The starting design was a 68-residue helical minibinder, modelled against a hemoglobin from a brittle star of the family Ophiactidae. It laid its second helix across the target and tucked its C-terminal tail in nearby.

Target sequence: MVISADEKNLIRSSWFTVYSGDRFQVGVDVFTNFFKAYPAYVDLFPSLKGVSNPAGSTQLRGHAIRVITGINYFVDALDEDKSIVDEMLNNMARSHKPRGLTREHFAQFAPVLFDSVGVSGAARDAWTKYYNKIADGLFEKMAKL

Starting binder sequence: MLTVEEFLEELKERYGLSDEEVKLVAYEAYLEFKDDQKEMGYTEEDLEENPEEAWELFQEYFEENMWF

This is the structural model for those sequences.
Amino acid sequence: MVISADEKNLIRSSWFTVYSGDRFQVGVDVFTNFFKAYPAYVDLFPSLKGVSNPAGSTQLRGHAIRVITGINYFVDALDEDKSIVDEMLNNMARSHKPRGLTREHFAQFAPVLFDSVGVSGAARDAWTKYYNKIADGLFEKMAKL
Amino acid sequence: MLTVEEFLEELKERYGLSDEEVKLVAYEAYLEFKDDQKEMGYTEEDLEENPEEAWELFQEYFEENMWF
């Protein structure tokens, strides 16, 4: 799956708006909305064990910082060498396999993310393409563990 | 081999995080690390009794599990 230069520019420009703002609060909002849509999925997050109000917790903010920073790293990687992206995907696979992450969990996160960050139209189509490319790589690597 | 302070400072510089943000990241990642170790049979008590080993394992865990 090839991501065109125009598609990469749509991803970068829409992401810049998110990352230049209150980006870590956006991350908290993404997960708050995710758990509203899928309350049982809190169980996929070990750091949230015993947390009665994840939305207000330091644990969720810490996780949101990691995820927003990680997404930014993938956006910066749009022009990077395949070996760099491959290493990033290896790390993701190792961290998520023990938690029982499925392809369905990962796919359900995408529309929540895109809605929460406000991506629509052609930018959303470009993000969806890149997200699916990442998912294909991630689950291929998880299967080999 | 990094001390806690050196580790946190490296994370701040690498990822452009504030003092508060890096501490939140490290804390949340450490909670994940403890849970992974418990599932492998290495309890929180084992980590407390072996602080140098625990610190080395956590640094390795973090480098391999930083994102998502």

Along that helix, binder E21, L24 and V25 gathered around target I65, while binder E28 hydrogen-bonded to target S47 and H63. Binder E28 and E32 formed salt bridges with target R66, and the terminal F68 lay among target V67, G70, F74, M92 and H96. All structures and outcomes here were computed, not measured in an assay. Each mutant was built on the best design so far, called the parent.

## Mutant 1: L17I+D35R+Y61F

Binder L17 had packed on target F24 and I65, D35 had touched P46 and paired with K49, and Y61 had grazed R99. The mutations probably left the binder holding the target much less tightly, according to the prediction.

I17 kept the leucine's contacts and F61 met target R66, but R35 lost the salt bridge and the pose shifted. Placing a positive charge near target K49 was a plausible cause, though not an isolated one.

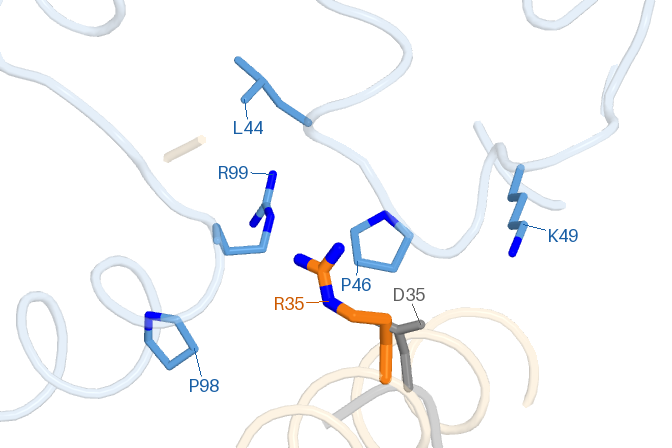
D35R with target P46, K49 and R99, showing the old side chain in gray, the new one in orange and target residues in blue. Dashes in these pictures mark polar contacts in a single prediction; a bond that most other predictions lack is treated as absent in the text.

## Mutant 2: L24A+W67P

Binder L24, in the second helix, had packed on target T58, R61 and I65, while W67 in the tail had touched only G70. With L24A+W67P, the model suggested, the binder might well bind more avidly.

A24 only skimmed the surface, but P67 packed on target T69, G70 and Y73 and made a backbone hydrogen bond to R66. Binder E20 also gained a salt bridge to target R61. Proline may have steadied the tail while alanine let the helix settle. This mutant became the parent.

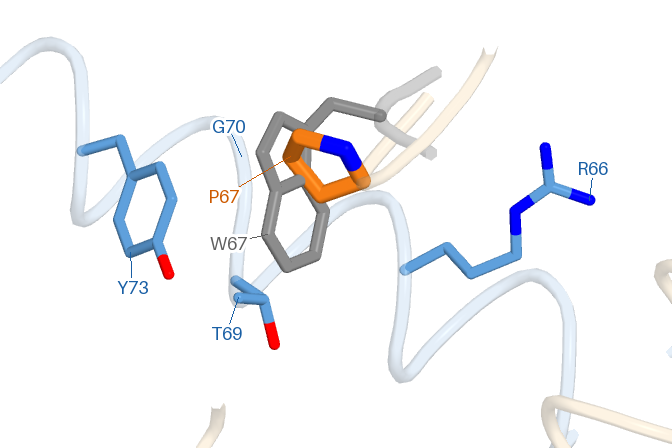
W67P beside target R66, T69, G70 and Y73.

## Mutant 3: A24Q+L31R

Binder A24 had lightly brushed target T58, G62 and I65, and L31 had rested on S47 and Q59. Set against the parent, A24Q+L31R was predicted to underperform badly.

No reliable pose emerged, so contacts could not explain the result. Crowding at position 24 or an extra positive charge facing an arginine-rich site were both possible causes.

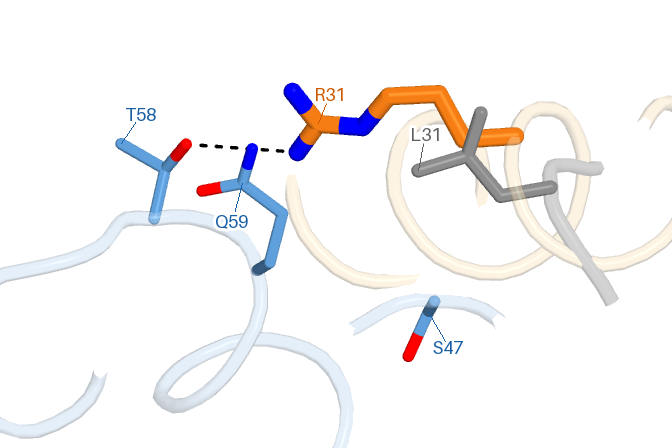
L31R with target S47, T58 and Q59.

## Mutant 4: D35Y+E39K+M66F

Binder D35 had touched target P46 and paired with K49, E39 had made no lasting contact, and M66 in the tail had leaned on R66. Incorporating these mutations was expected to boost affinity.

Y35 packed on target P46 and K49, K39 hydrogen-bonded to the backbone of P98, and F66 covered T69 as well as R66. Aromatic rings lie well against proline and the long stems of basic side chains, which may have outweighed the lost salt bridge. No single mutation could take the credit. All three were carried forward in the new parent, on which the following mutants were built.

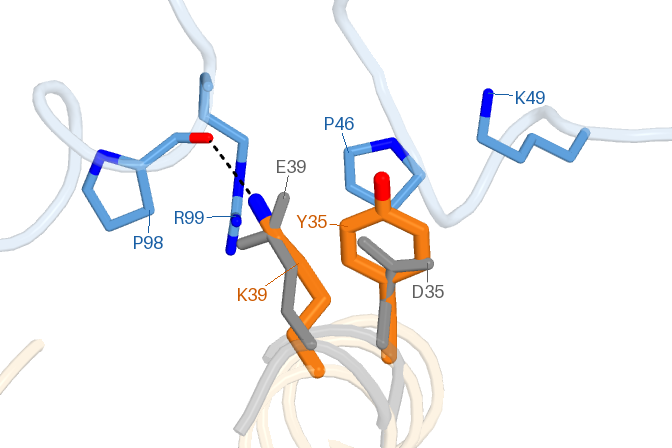
D35Y and E39K near target P46, K49, P98 and R99.

## Mutant 5: V25A+Y27V+L31A

Along the second helix, binder V25 had packed on target I65, Y27 on T58 and Q59, and L31 on S47. With these mutations installed, the design was modelled as a far inferior binder.

A25 scarcely reached the target, V27 kept only T58, and A31 still touched S47. Binder E21 also lost its salt bridge to target R61. Trimming so much of one helical face may have loosened its fit.

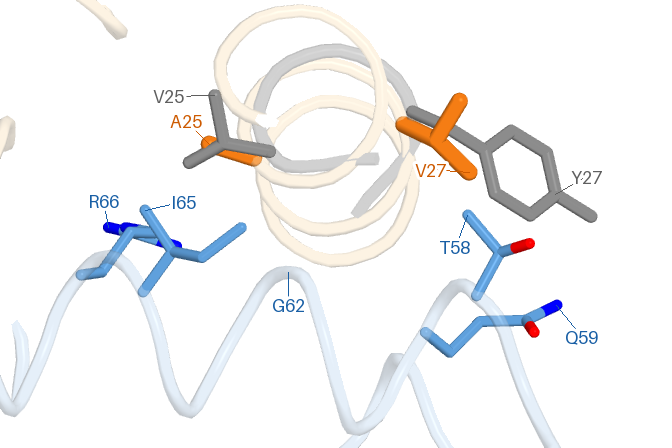
V25A and Y27V facing target T58, Q59, G62, I65 and R66.

## Mutant 6: K12Q+V25A

Binder K12, in the first helix, had no stable target contact, whereas V25 had sat against I65. The binder with K12Q+V25A underperformed the parent in the prediction.

Q12 stayed off the interface and A25 still touched target I65, but the bridge from binder E21 to target R61 again disappeared. With V25A common to this mutant and the previous one, valine's fuller hydrophobic packing seemed to matter.

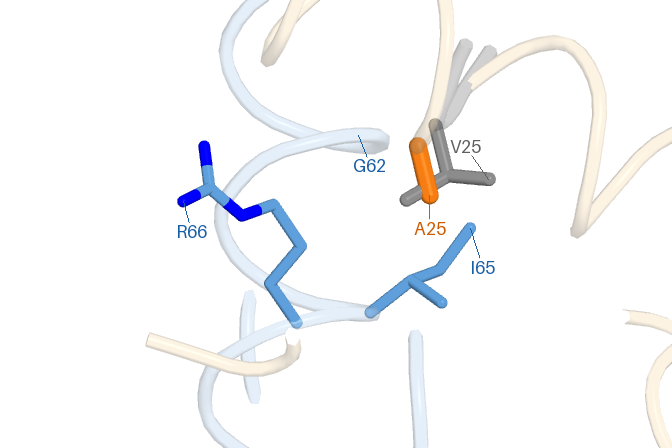
V25A beside target G62, I65 and R66.

## Mutant 7: Y27V+L31A+D36W

Binder Y27 had contacted target T58 and Q59, L31 had contacted S47, and D36 had formed a salt bridge with R99. The modelled mutant probably bound about as tightly as the parent.

V27 and A31 retained those contacts, while W36 traded the salt bridge for packing on target P46, P98 and R99. Either the smaller side chains cost little when V25 remained, or the tryptophan made up for them. The parent was kept.

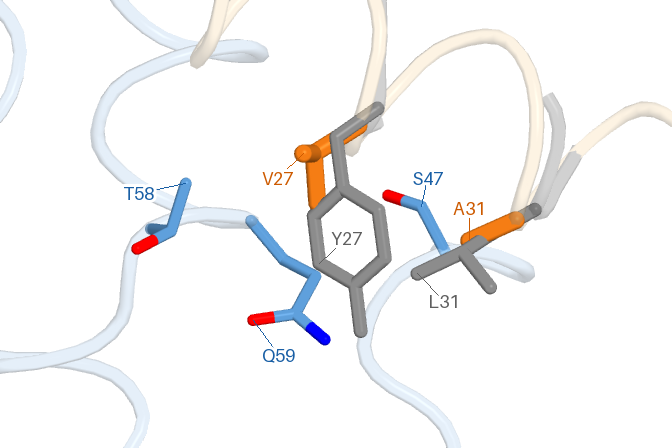
Y27V and L31A with target S47, T58 and Q59.

## Mutant 8: A24V+E28Q+F66Q

Binder A24 had packed on target R61, and F66 on R66 and T69. E28 had nestled against Q59 and G62 while hydrogen-bonding to S47 and H63. With these mutations, the computed binder might well bind far less avidly.

V24 added target T58, Q28 exchanged the H63 hydrogen bond for one to R66, and Q66 moved to N91 and S95. Binder P67 lost its backbone bond to target R66. Removing a negative charge from this basic site and a ring from the tail could both have hurt.

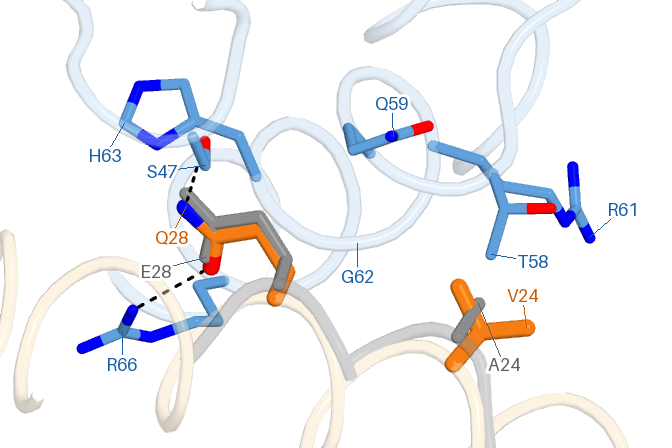
E28Q and A24V among target S47, T58, Q59, R61, G62, H63 and R66.

## Mutant 9: E20Y+E28D+F68L

Binder E20 had paired with target R61, E28 had bonded to S47 and H63, and F68 had packed among G70, Y73, F74, M88, N91 and M92. Compared with the parent, this set was predicted to fall far short.

Y20 turned to target T58, giving up the salt bridge. D28 kept both hydrogen bonds and paired with R66, but L68 had no persistent target contact. Vacating the largely hydrophobic pocket around position 68 looked like the greatest loss.

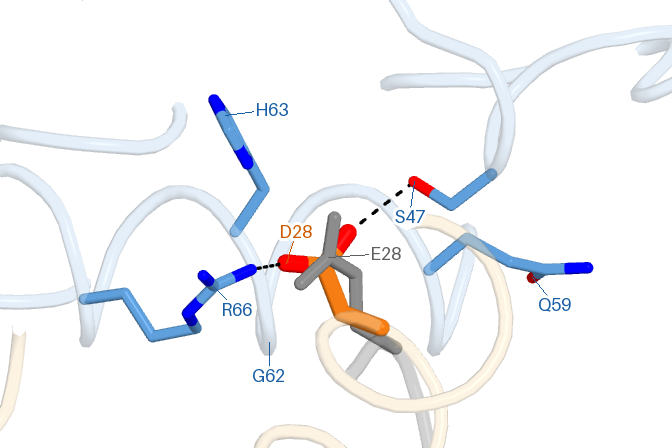
E28D with target S47, Q59, G62, H63 and R66.

## Mutant 10: L17V+D36N+F66Y

Binder L17, in the loop before the second helix, had touched target F24, D36 had paired with R99, and F66 had covered R66 and T69. Incorporating the set was expected to reduce affinity.

V17 touched target F24 and I65, N36 rested on P98 without a salt bridge, and Y66 shifted to hydrogen-bond with Y73 and N91. The bridge from binder E20 to target R61 also went. The new polar contacts apparently did not repay the lost charge pairs and displaced ring.

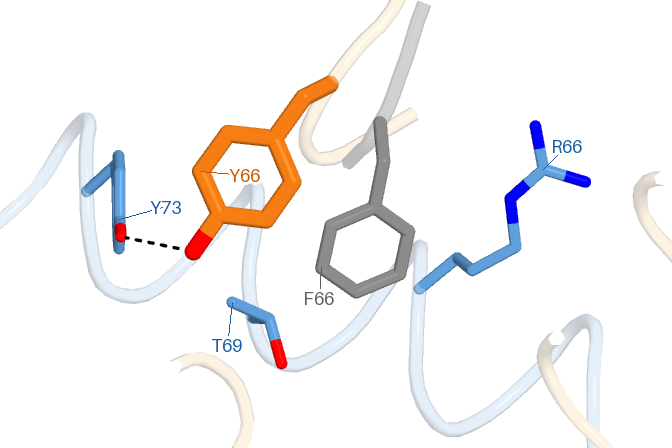
F66Y near target R66, T69 and Y73.

## Mutant 11: Y35D+D36Y+P67L

Binder Y35 had packed on target P46 and K49, D36 had paired with R99, and P67 had lain against T69, G70 and Y73. With these mutations in place, the design was computed to be an inferior binder.

D35 recovered the original salt bridge to target K49, while Y36 exchanged its bridge for contact with P98. L67 packed much as proline had, but both it and F68 lost their backbone bonds to target R66. That suggested proline's value lay in shaping the tail.

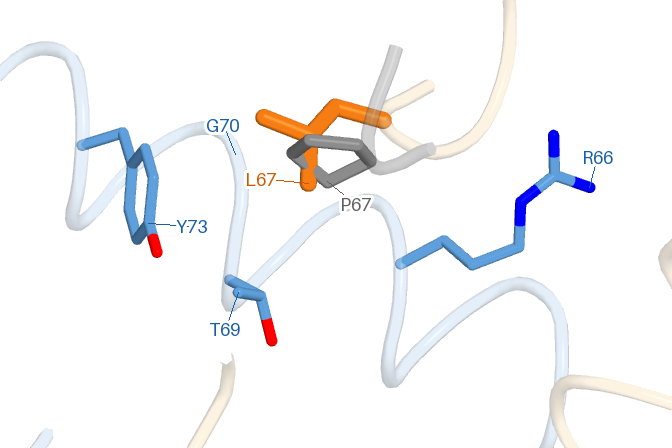
P67L against target R66, T69, G70 and Y73.

## Mutant 12: L31H+Y35I

Binder L31 had rested on target S47, and Y35, a turn further along the helix, on P46 and K49. The binder with L31H+Y35I was predicted to trail the parent by a wide margin.

H31 still touched target S47, but I35 reached only P46, and neighbouring binder D36 lost its bridge to target R99. A short, branched side chain probably could not span the surface that tyrosine had covered, though the histidine may have contributed.

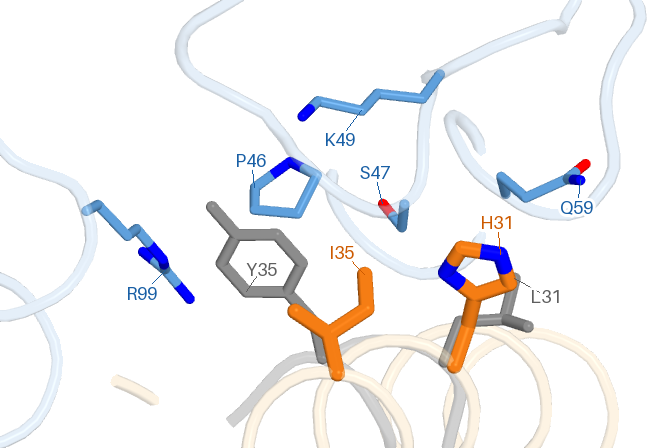
Y35I and L31H with target P46, S47, K49, Q59 and R99.

## Mutant 13: P67E+F68Y

Binder P67 had packed on target T69, G70 and Y73, and F68 had filled the pocket by F74, M88 and M92. Both had made backbone bonds to R66. The prediction was that P67E+F68Y probably left the binder gripping much less tightly.

E67 lost target T69 and its backbone bond, and Y68 moved toward H63, V67, S95 and H96. The added hydroxyl may have been unwelcome in a greasy pocket, and without proline the tail may have been freer to move.

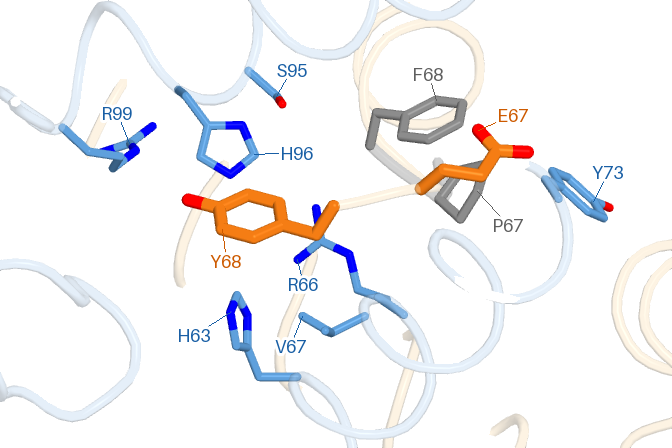
F68Y and P67E among target H63, R66, V67, Y73, S95, H96 and R99.

## Mutant 14: Y15M+A24W+Y35M

Binder Y15, in the first helix, had grazed target Y73, A24 had touched R61, and Y35 had spanned P46 and K49. With this set, the modelled binder might well bind much less avidly.

M15 met target T69, W24 packed on T58 and R61, and M35 kept only P46. Binder E20 and E21 both lost their salt bridges to target R61, suggesting that the bulky indole had disturbed the neighbouring charge pairs.

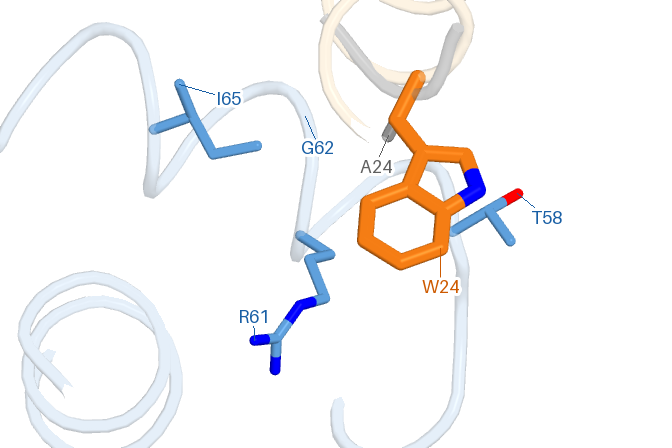
A24W beside target T58, R61, G62 and I65.

## Mutant 15: E21F+E32A

Binder E21 had packed on target F24 and I65 while pairing with R61, and E32 had bridged R66 and R99. Against the parent, E21F+E32A was predicted to fare far worse.

The model could not place this mutant with confidence, leaving no contacts to interpret. Removing acidic partners for arginines at both ends of the site was a likely explanation.

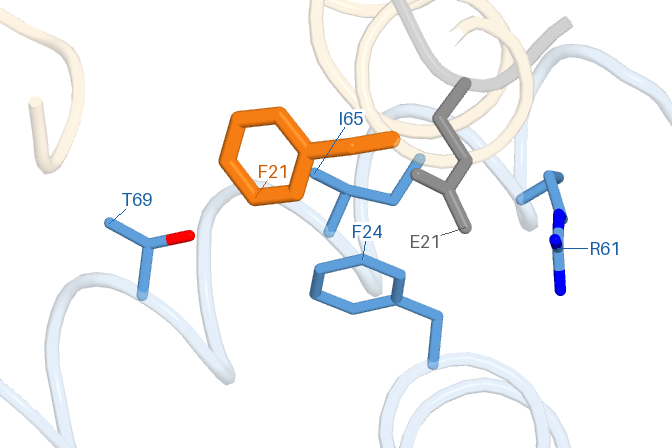
E21F laid onto the parent's pose, with target F24, R61, I65 and T69.

## Mutant 16: Y15Q+L17H

Binder Y15 had only brushed target Y73, and L17 had packed on F24. Incorporating Y15Q+L17H was expected to lower affinity.

Q15 made no consistent contact, while H17 kept target F24 and hydrogen-bonded to T69. In the tail, binder F66 lost target T69 and P67 lost its backbone bond to R66. The mutations may therefore have acted indirectly, by unsettling the tail.

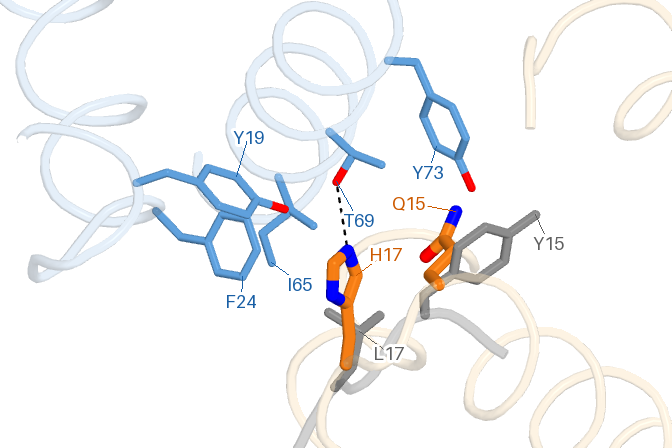
L17H and Y15Q near target Y19, F24, I65, T69 and Y73.

## Mutant 17: Y15Q+E20K

Binder Y15 had lain at the edge of target Y73, and E20 had paired with R61. With Y15Q+E20K installed, the design was predicted to be a much poorer binder.

Q15 hydrogen-bonded to target Y73, but K20 found no steady partner, and the same tail contacts were lost as in the previous mutant. Since both carried Y15Q, the steeper decline here pointed to the charge reversal beside target R61.

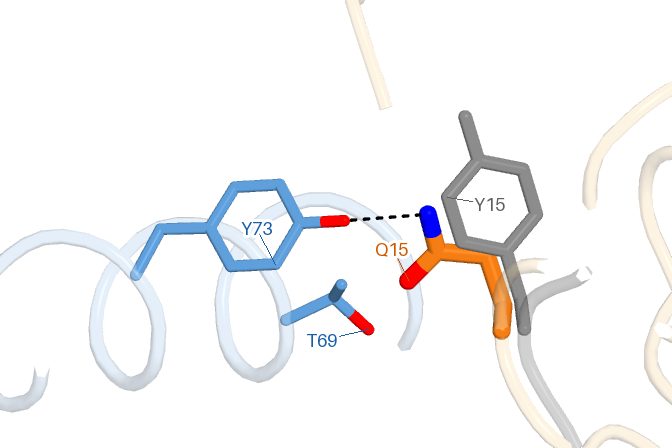
Y15Q with target T69 and Y73.

## What this target wants from a binder

The best design overall was mutant 4, which carried L24A+D35Y+E39K+M66F+W67P relative to the start and had a confidently predicted interface.

Final binder sequence: MLTVEEFLEELKERYGLSDEEVKAVAYEAYLEFKYDQKKMGYTEEDLEENPEEAWELFQEYFEENFPF

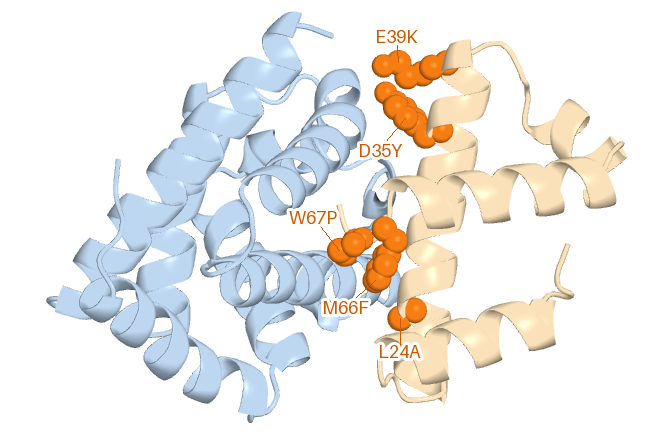
The final complex, with the target in pale blue, the binder in pale orange and side chains that differ from the start as orange spheres.

The predictions favored an acidic helix laid across the target's arginines, with binder E20 and E21 facing target R61 and binder E32 between target R66 and R99. Binder E28 supplied central hydrogen bonds to target S47 and H63. Between these charges, they favored a small alanine at binder position 24, valine at 25 against target I65, and tyrosine at 35 across target P46 and K49, with K39 reaching the backbone of target P98. Binder positions 27, 31 and 36 looked more negotiable, at least when changed together to valine, alanine and tryptophan.

In the tail, the predictions favored phenylalanine at 66 over target R66 and T69, proline at 67 to set the backbone, and phenylalanine at 68 in the pocket by target F74, M88 and M92. They argued against stripping or reversing the glutamates' charges, enlarging position 24, shrinking position 25 or replacing the tail's rings. Because mutations always came in groups, these preferences remained inferences, and new contacts alone were a poor guide to predicted affinity.